Editing a minibinder against ribosomal protein uL10

The target is large ribosomal subunit protein uL10 from Candidatus Woykebacteria, possibly a single domain of it.

Target sequence: MAKVTKEKKVQIVKSLQDKFSKSVGLVLTDYHGLSVSQMQELKKELRPFNSEFTIAKNTLISRAATKAGTSIPGKTLAGPTAILFSYKEPIEAIKKLADFIKNWDLPKIKIGILEGTILPAERVLELSKIPGRTQLYANLASSLNSPIFGLVNTLNGNLRNLVYVLNAIKEANPPTGGAKGGAN

Starting binder: SDEEKIIEAIKLIKIIEKLIKKVKKKNSEDSFFIYIYLKRLKEVAIELLEELEKKEKEKKHHH

This is the structural model for those sequences.
Amino acid sequence: MAKVTKEKKVQIVKSLQDKFSKSVGLVLTDYHGLSVSQMQELKKELRPFNSEFTIAKNTLISRAATKAGTSIPGKTLAGPTAILFSYKEPIEAIKKLADFIKNWDLPKIKIGILEGTILPAERVLELSKIPGRTQLYANLASSLNSPIFGLVNTLNGNLRNLVYVLNAIKEANPPTGGAKGGAN
Amino acid sequence: SDEEKIIEAIKLIKIIEKLIKKVKKKNSEDSFFIYIYLKRLKEVAIELLEELEKKEKEKKHHH
């Protein structure tokens, strides 16, 4: 049977609606050009981060998102769509997606949605540059006696300088975790 | 000492919380990126504090 029955469409919409409702972050992509093996590899890489990659028809995505209260711009749902749903660790999922895109140049990011904010593709890729959980834990553990966090507190009101300080925390953490000497 | 690390982790979490509040009041191109980064940093700092407190409690049980 080449066509999906009405009952099957209702179940697909309900399944998607549940995923939209549970997700804490999601990324809509154009999957055109992905092979079956590439799709399987991406799904495998996302599984440890409570995330999945789902292909669905745009009309069903639109219905499910509306029912779940997720706002998706209508022009986003043009062409083949696959959705990365992340239920717990959206930044790790985004980093894995970005690494995958770096290796294969696919899929193409349409938008991301995180904390109720719609993000264009370039903003999603910026979030992928935030250090992973393991790296942040190591950096914080090695920096607890460091004056660098005193500097972070004093950078009140200038968001550009705050980004530079947060990146400096990352750069000041050498392979041995020697951030005790403070930032250079 | 482990006790000093717990105190500094608590200070760090409080600093991050203040920064999150300030970033939420700002409406600039970078504010969302910094907000997400700080929320993530707070989550990891809390995990670190919990592990430090667990270690300190275990040391007291061996006395």

All structures and binding outcomes here are computed, and none has been measured.

Problem: With the starting binder as the template, in what direction, if any, would V44K move binding?

Solution: Sharply downward, by prediction. Val44, on the binder's second helix, rests against target Leu136, Tyr137 and Leu140. The lysine variant has no reliable placement, probably because this greasy patch cannot accommodate a charge.

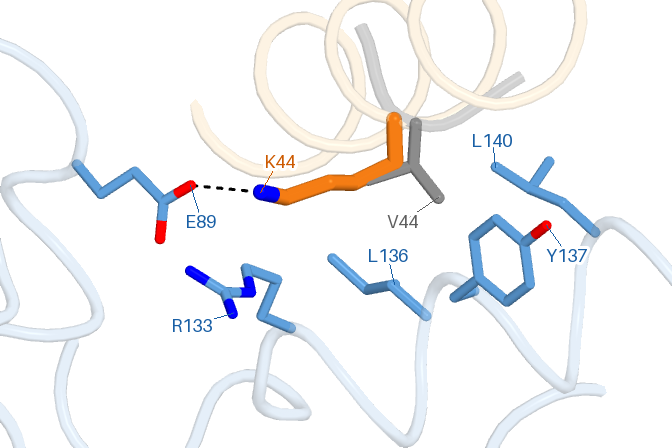
V44K (old side chain gray, new orange) beside target Leu136, Tyr137 and Leu140 (blue). Throughout, dashed lines are the polar contacts of just the one model drawn; only those that persist from model to model count as bonds in the text.

Problem: Does the I15L and L38E variant represent an improvement?

Solution: No, a predicted regression. Ile15, on the binder's first helix, meets target Asn153, while Leu38, on the second, grazes target Leu166. The variant's position is uncertain. Replacing an oily leucine with a charge may be costly, but the edits are not separated.

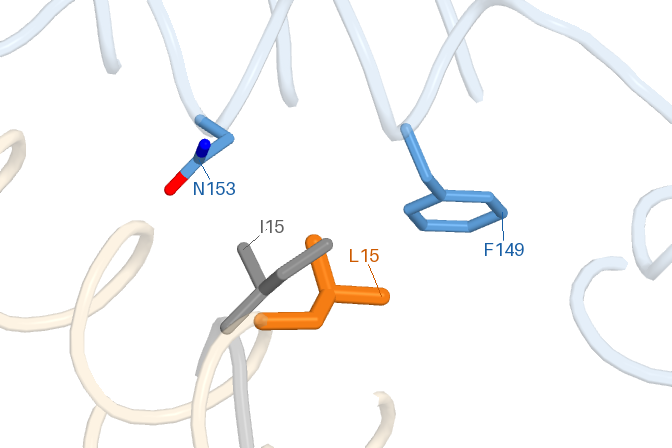
I15L overlaid on the template's pose, with target Phe149 and Asn153.

Problem: Say we engineered S31N into the binder. Gain, loss, or no real change?

Solution: No real change is expected. Binder Ser31 only brushes target Leu159 and asparagine finds no lasting partner, so little seems at stake.

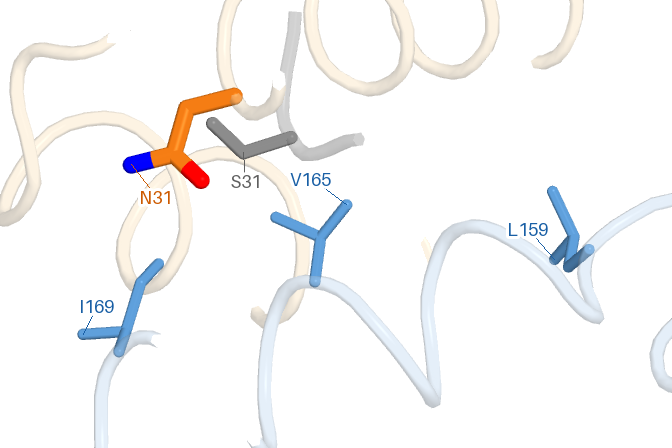
S31N with target Leu159, Val165 and Ile169.

Problem: I hope you don't mind my asking, but do I15T and Y37D reduce the binder's hold?

Solution: Yes, the predicted hold is greatly reduced. Binder Tyr37 lies against target Ile130, Pro131 and Leu166, and binder Ile15 against target Asn153. The variant cannot be placed with confidence. A short, charged aspartate likely suits the tyrosine's nonpolar surroundings poorly, though Thr15 may contribute.

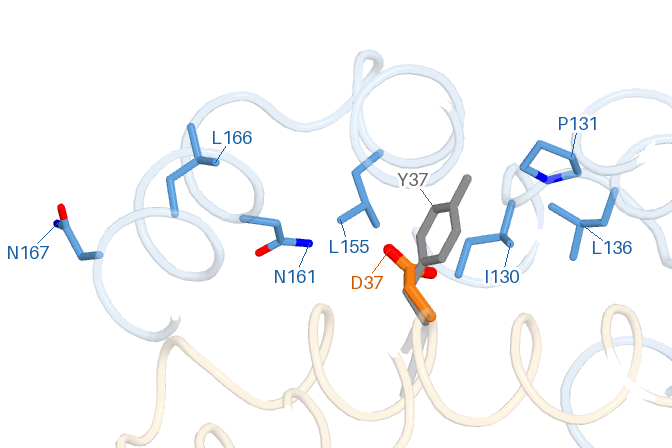
Y37D with target Ile130, Pro131 and Leu166.

Problem: Would you be able to tell me whether S28Q damages the interface?

Solution: No, predicted binding holds. In the binder's loop, glutamine settles against target Leu159, which serine only skims, and binder Asp30 gains a salt bridge to target Arg123. Neither brings a clear benefit, so the template stays.

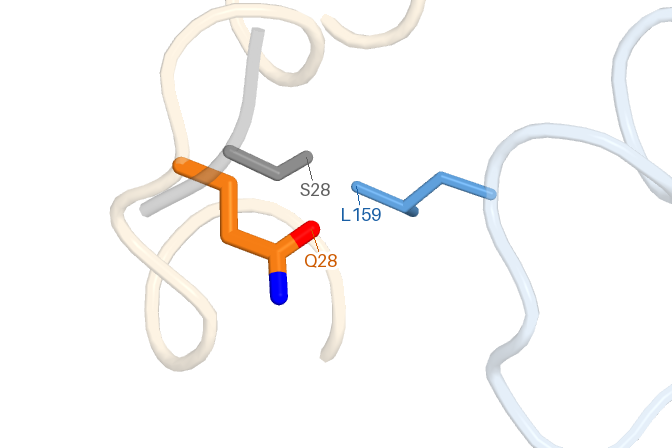
S28Q with target Leu159.

Problem: Characterise the binding outcome of E29M with Y37T.

Solution: Impaired binding, as modelled. Binder Met29 lies against target Leu119 and Arg123, where glutamate hardly reaches the arginine. Binder Thr37, however, only grazes target Ile130 and Leu155, giving up the tyrosine's packing. Losing the ring plausibly outweighs the added contact.

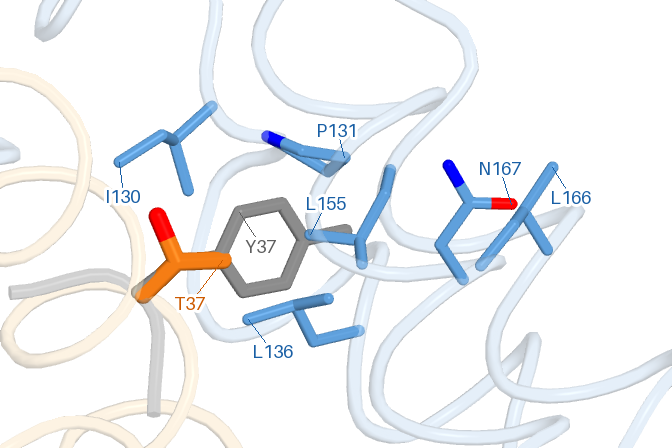
Y37T with target Ile130, Pro131, Leu155 and Leu166.

Problem: In what direction, if any, would K22E move binding?

Solution: Neither way; predicted binding stays put. Binder Lys22 has only a glancing contact with target Asn156 and glutamate has no stable one, which may explain why the charge reversal is tolerated.

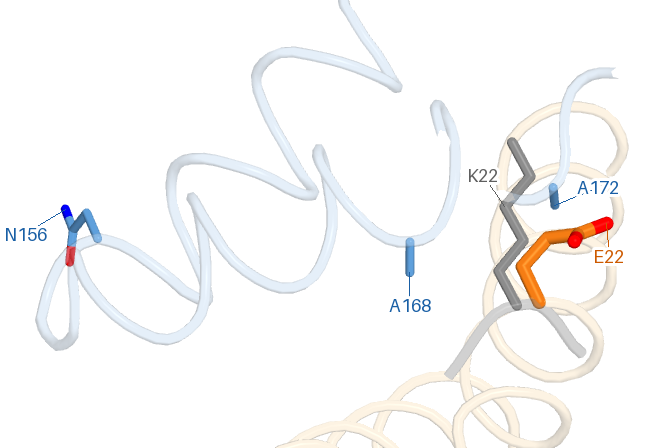
K22E with target Asn156, Ala168 and Ala172.

Problem: Does the E8K and F33V variant represent an improvement?

Solution: Yes, a predicted improvement, and it becomes the template. Binder Lys8 leans on target Leu144 as glutamate did. Binder Val33 keeps the phenylalanine's contacts with target Glu126 and Leu127 but trades Ile130 for Arg123, which also forms a salt bridge with binder Asp30. The smaller side chain may seat the helix better, though neither edit can be credited alone.

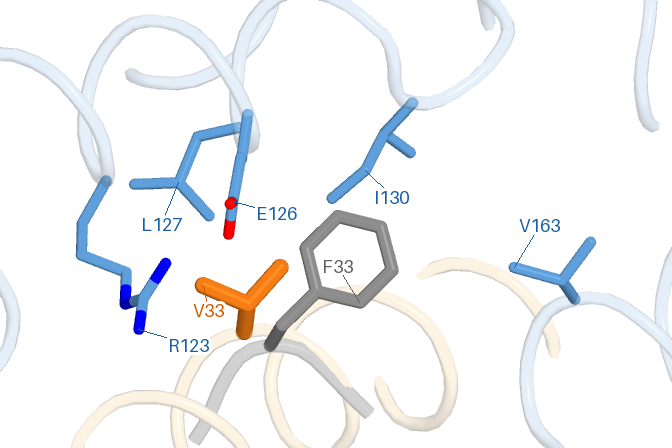
F33V with target Arg123, Glu126, Leu127 and Ile130.

Problem: Say we engineered in K5Q and E43Y. Gain, loss, or no real change?

Solution: No real change is computed. Binder Gln5 preserves the lysine's contact with target Leu144. Binder Tyr43 gives up the glutamate's salt bridge to target Arg133 and finds no replacement, suggesting that this bridge is dispensable.

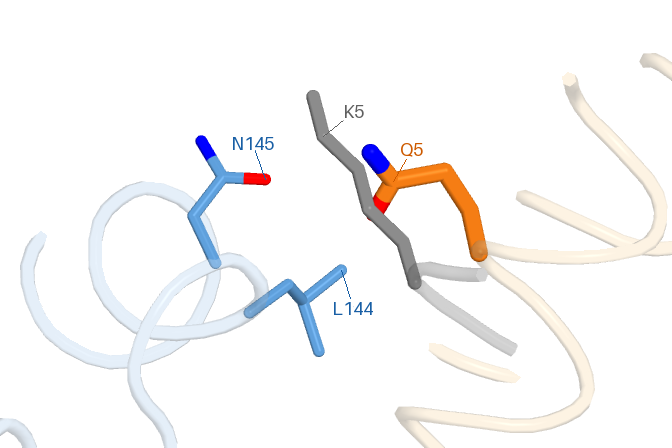
K5Q with target Leu144 and Asn145.

Problem: Do K5H and I15V loosen the binder's hold?

Solution: No, the modelled hold is unaffected. Binder His5 stays against target Leu144 and adds a hydrogen bond to Asn145. Binder Val15 meets target Val152 and Asn153, whereas this template's isoleucine has no consistent partner. The extra contacts bring no evident advantage, and the template stays.

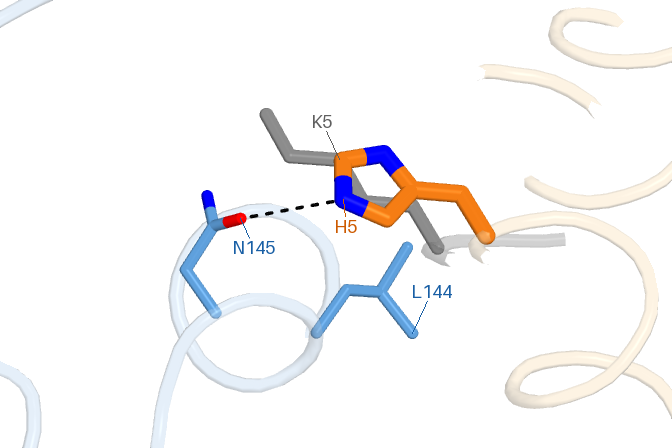
K5H with target Leu144 and Asn145.

Problem: Could you tell me whether E43S damages the interface?

Solution: No, it is predicted to benefit binding, and this step updates the template. Binder Ser43 replaces the salt bridge to target Arg133 with a hydrogen bond, and binder Glu47 now lies against target Tyr137. A short polar side chain may let the helix sit closer while still engaging the arginine, which Tyr43 does not engage.

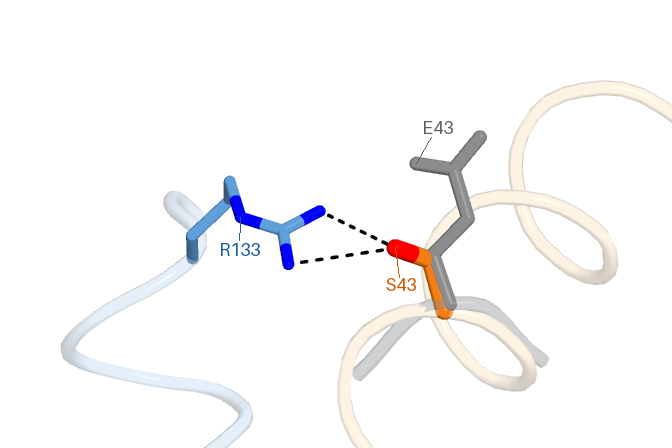
E43S with target Arg133.

Problem: Characterise the binding outcome of E29M with R40Y.

Solution: Improved binding is predicted, and both edits join the template. Binder Arg40 contacts target Ile91 and Leu136 and forms a salt bridge with Glu92. Tyrosine keeps that packing, extends it to target Glu89, Glu92, Ile130 and Arg133, and hydrogen bonds to Glu92 and the Arg133 backbone. A ring tipped with a hydroxyl seems well suited to this partly oily, partly polar pocket. Binder Met29 again reaches target Leu119 and Arg123, so the credit may be shared.

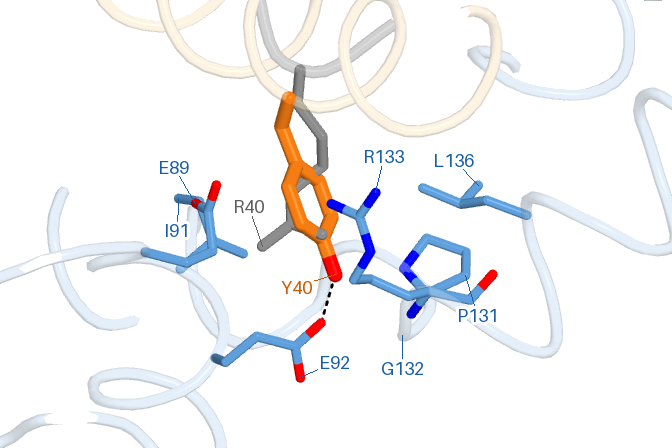
R40Y with target Glu89, Ile91, Glu92, Arg133 and Leu136.

Problem: In what direction, if any, would K39R and E51F move binding?

Solution: Downward, in the prediction. Binder Arg39 keeps the lysine's salt bridge to target Glu115, and binder Phe51, like glutamate, scarcely reaches target Tyr137. Binder Lys8 trades its contacts with target Asn145 for a hydrogen bond to the Leu144 backbone, but these shifts do not clearly explain the drop.

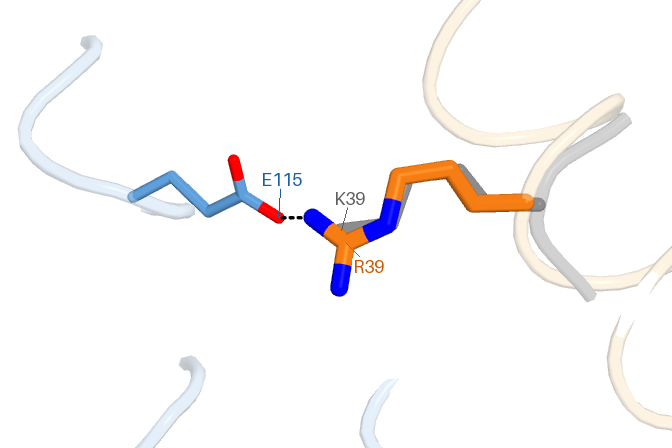
K39R with target Glu115.

Problem: Does the L19E and E51D variant represent an improvement?

Solution: No; predicted binding is neither better nor worse. Binder Glu19 abandons the leucine's packing against target Leu151, Ala168 and Ile169. Binder Asp51 turns a faint contact with target Tyr137 into packing and a hydrogen bond. The effects may cancel, and the template stays.

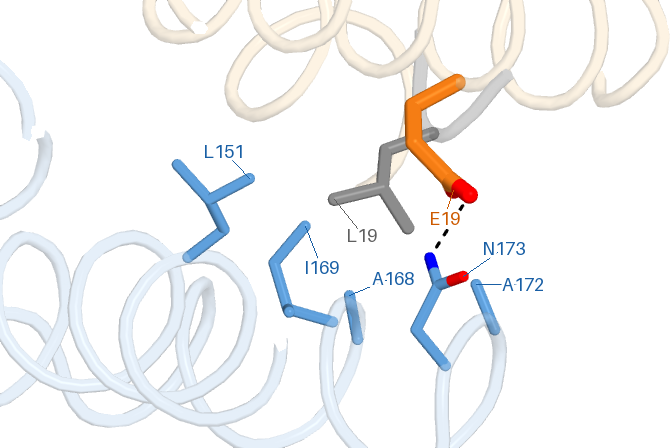
L19E with target Leu151, Ala168 and Ile169.

Problem: Say we engineered in V44L and L48T. Gain, loss, or no real change?

Solution: A large predicted loss. Binder Leu44 keeps target Arg133 and Leu136 but loses the valine's contacts with Tyr137 and Leu140. Binder Leu48 fits against target Tyr137, Leu140, Ala141 and Leu144, a surface that the smaller, polar threonine only skims. This patch appears to need the right shape as well as nonpolar chemistry.

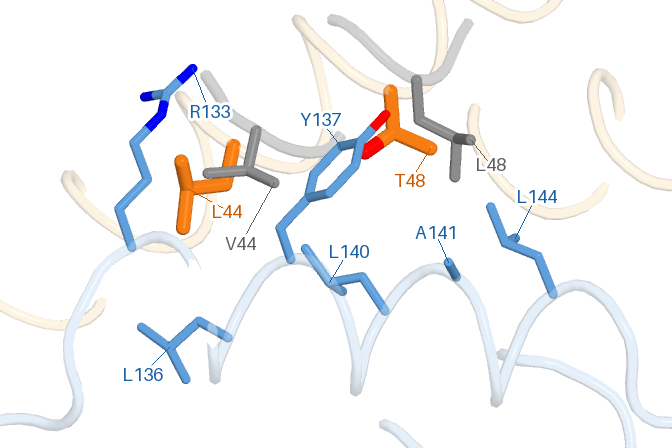
V44L and L48T with target Leu136, Tyr137, Leu140, Ala141 and Leu144.

Problem: If I may ask, do A9L and Y40R weaken the binder's hold?

Solution: Yes, the predicted hold is much weaker. Binder Leu9 presses on target Leu144, which alanine only brushes. Binder Arg40 restores the salt bridge to target Glu92 but loses the tyrosine's contacts with Glu89 and Ile130 and its hydrogen bond to the Arg133 backbone. This supports tyrosine here, although Leu9 could also be disruptive, since neighbouring binder Lys8 and Leu12 lose contacts.

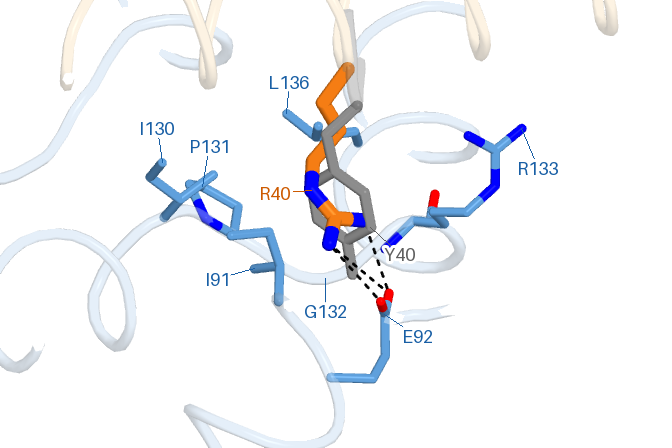
Y40R with target Ile91, Glu92, Ile130, Arg133 and Leu136.

The best design overall carries E8K, E29M, F33V, R40Y and E43S. It is predicted to bind far better than the starting binder, with a confidently modelled interface.

Final binder: SDEEKIIKAIKLIKIIEKLIKKVKKKNSMDSFVIYIYLKYLKSVAIELLEELEKKEKEKKHHH

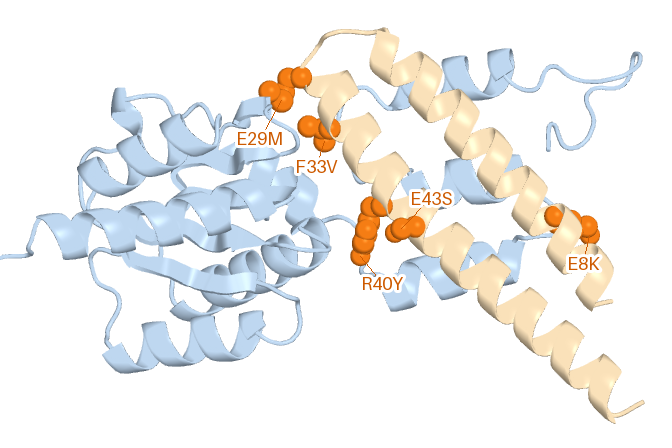
The final complex, target pale blue and binder pale orange, with side chains that differ from the start as orange spheres.

The predictions favor a binder whose second helix carries most of the interface. They favor valine at binder position 44 and leucine at 48 against the target's nonpolar patch around Tyr137 and Leu140, tyrosine at 37 beside target Ile130, and tyrosine at 40 between target Glu92 and Leu136. Small, polar serine at 43 suits target Arg133 and is the only gain traced to a single edit. Binder Lys8, Met29 and Val33 are supported only in combination with other edits. Binder Phe32 and Ile36 cover target Leu114, and binder Lys39 pairs with target Glu115, though their individual importance is untested.

Binder positions 5, 22, 28 and 31 appear tolerant. The predictions argue against a charge at 44 and, from paired edits, against leucine at 44, threonine at 48, a short side chain at 37, an acid at 38 or arginine at 40.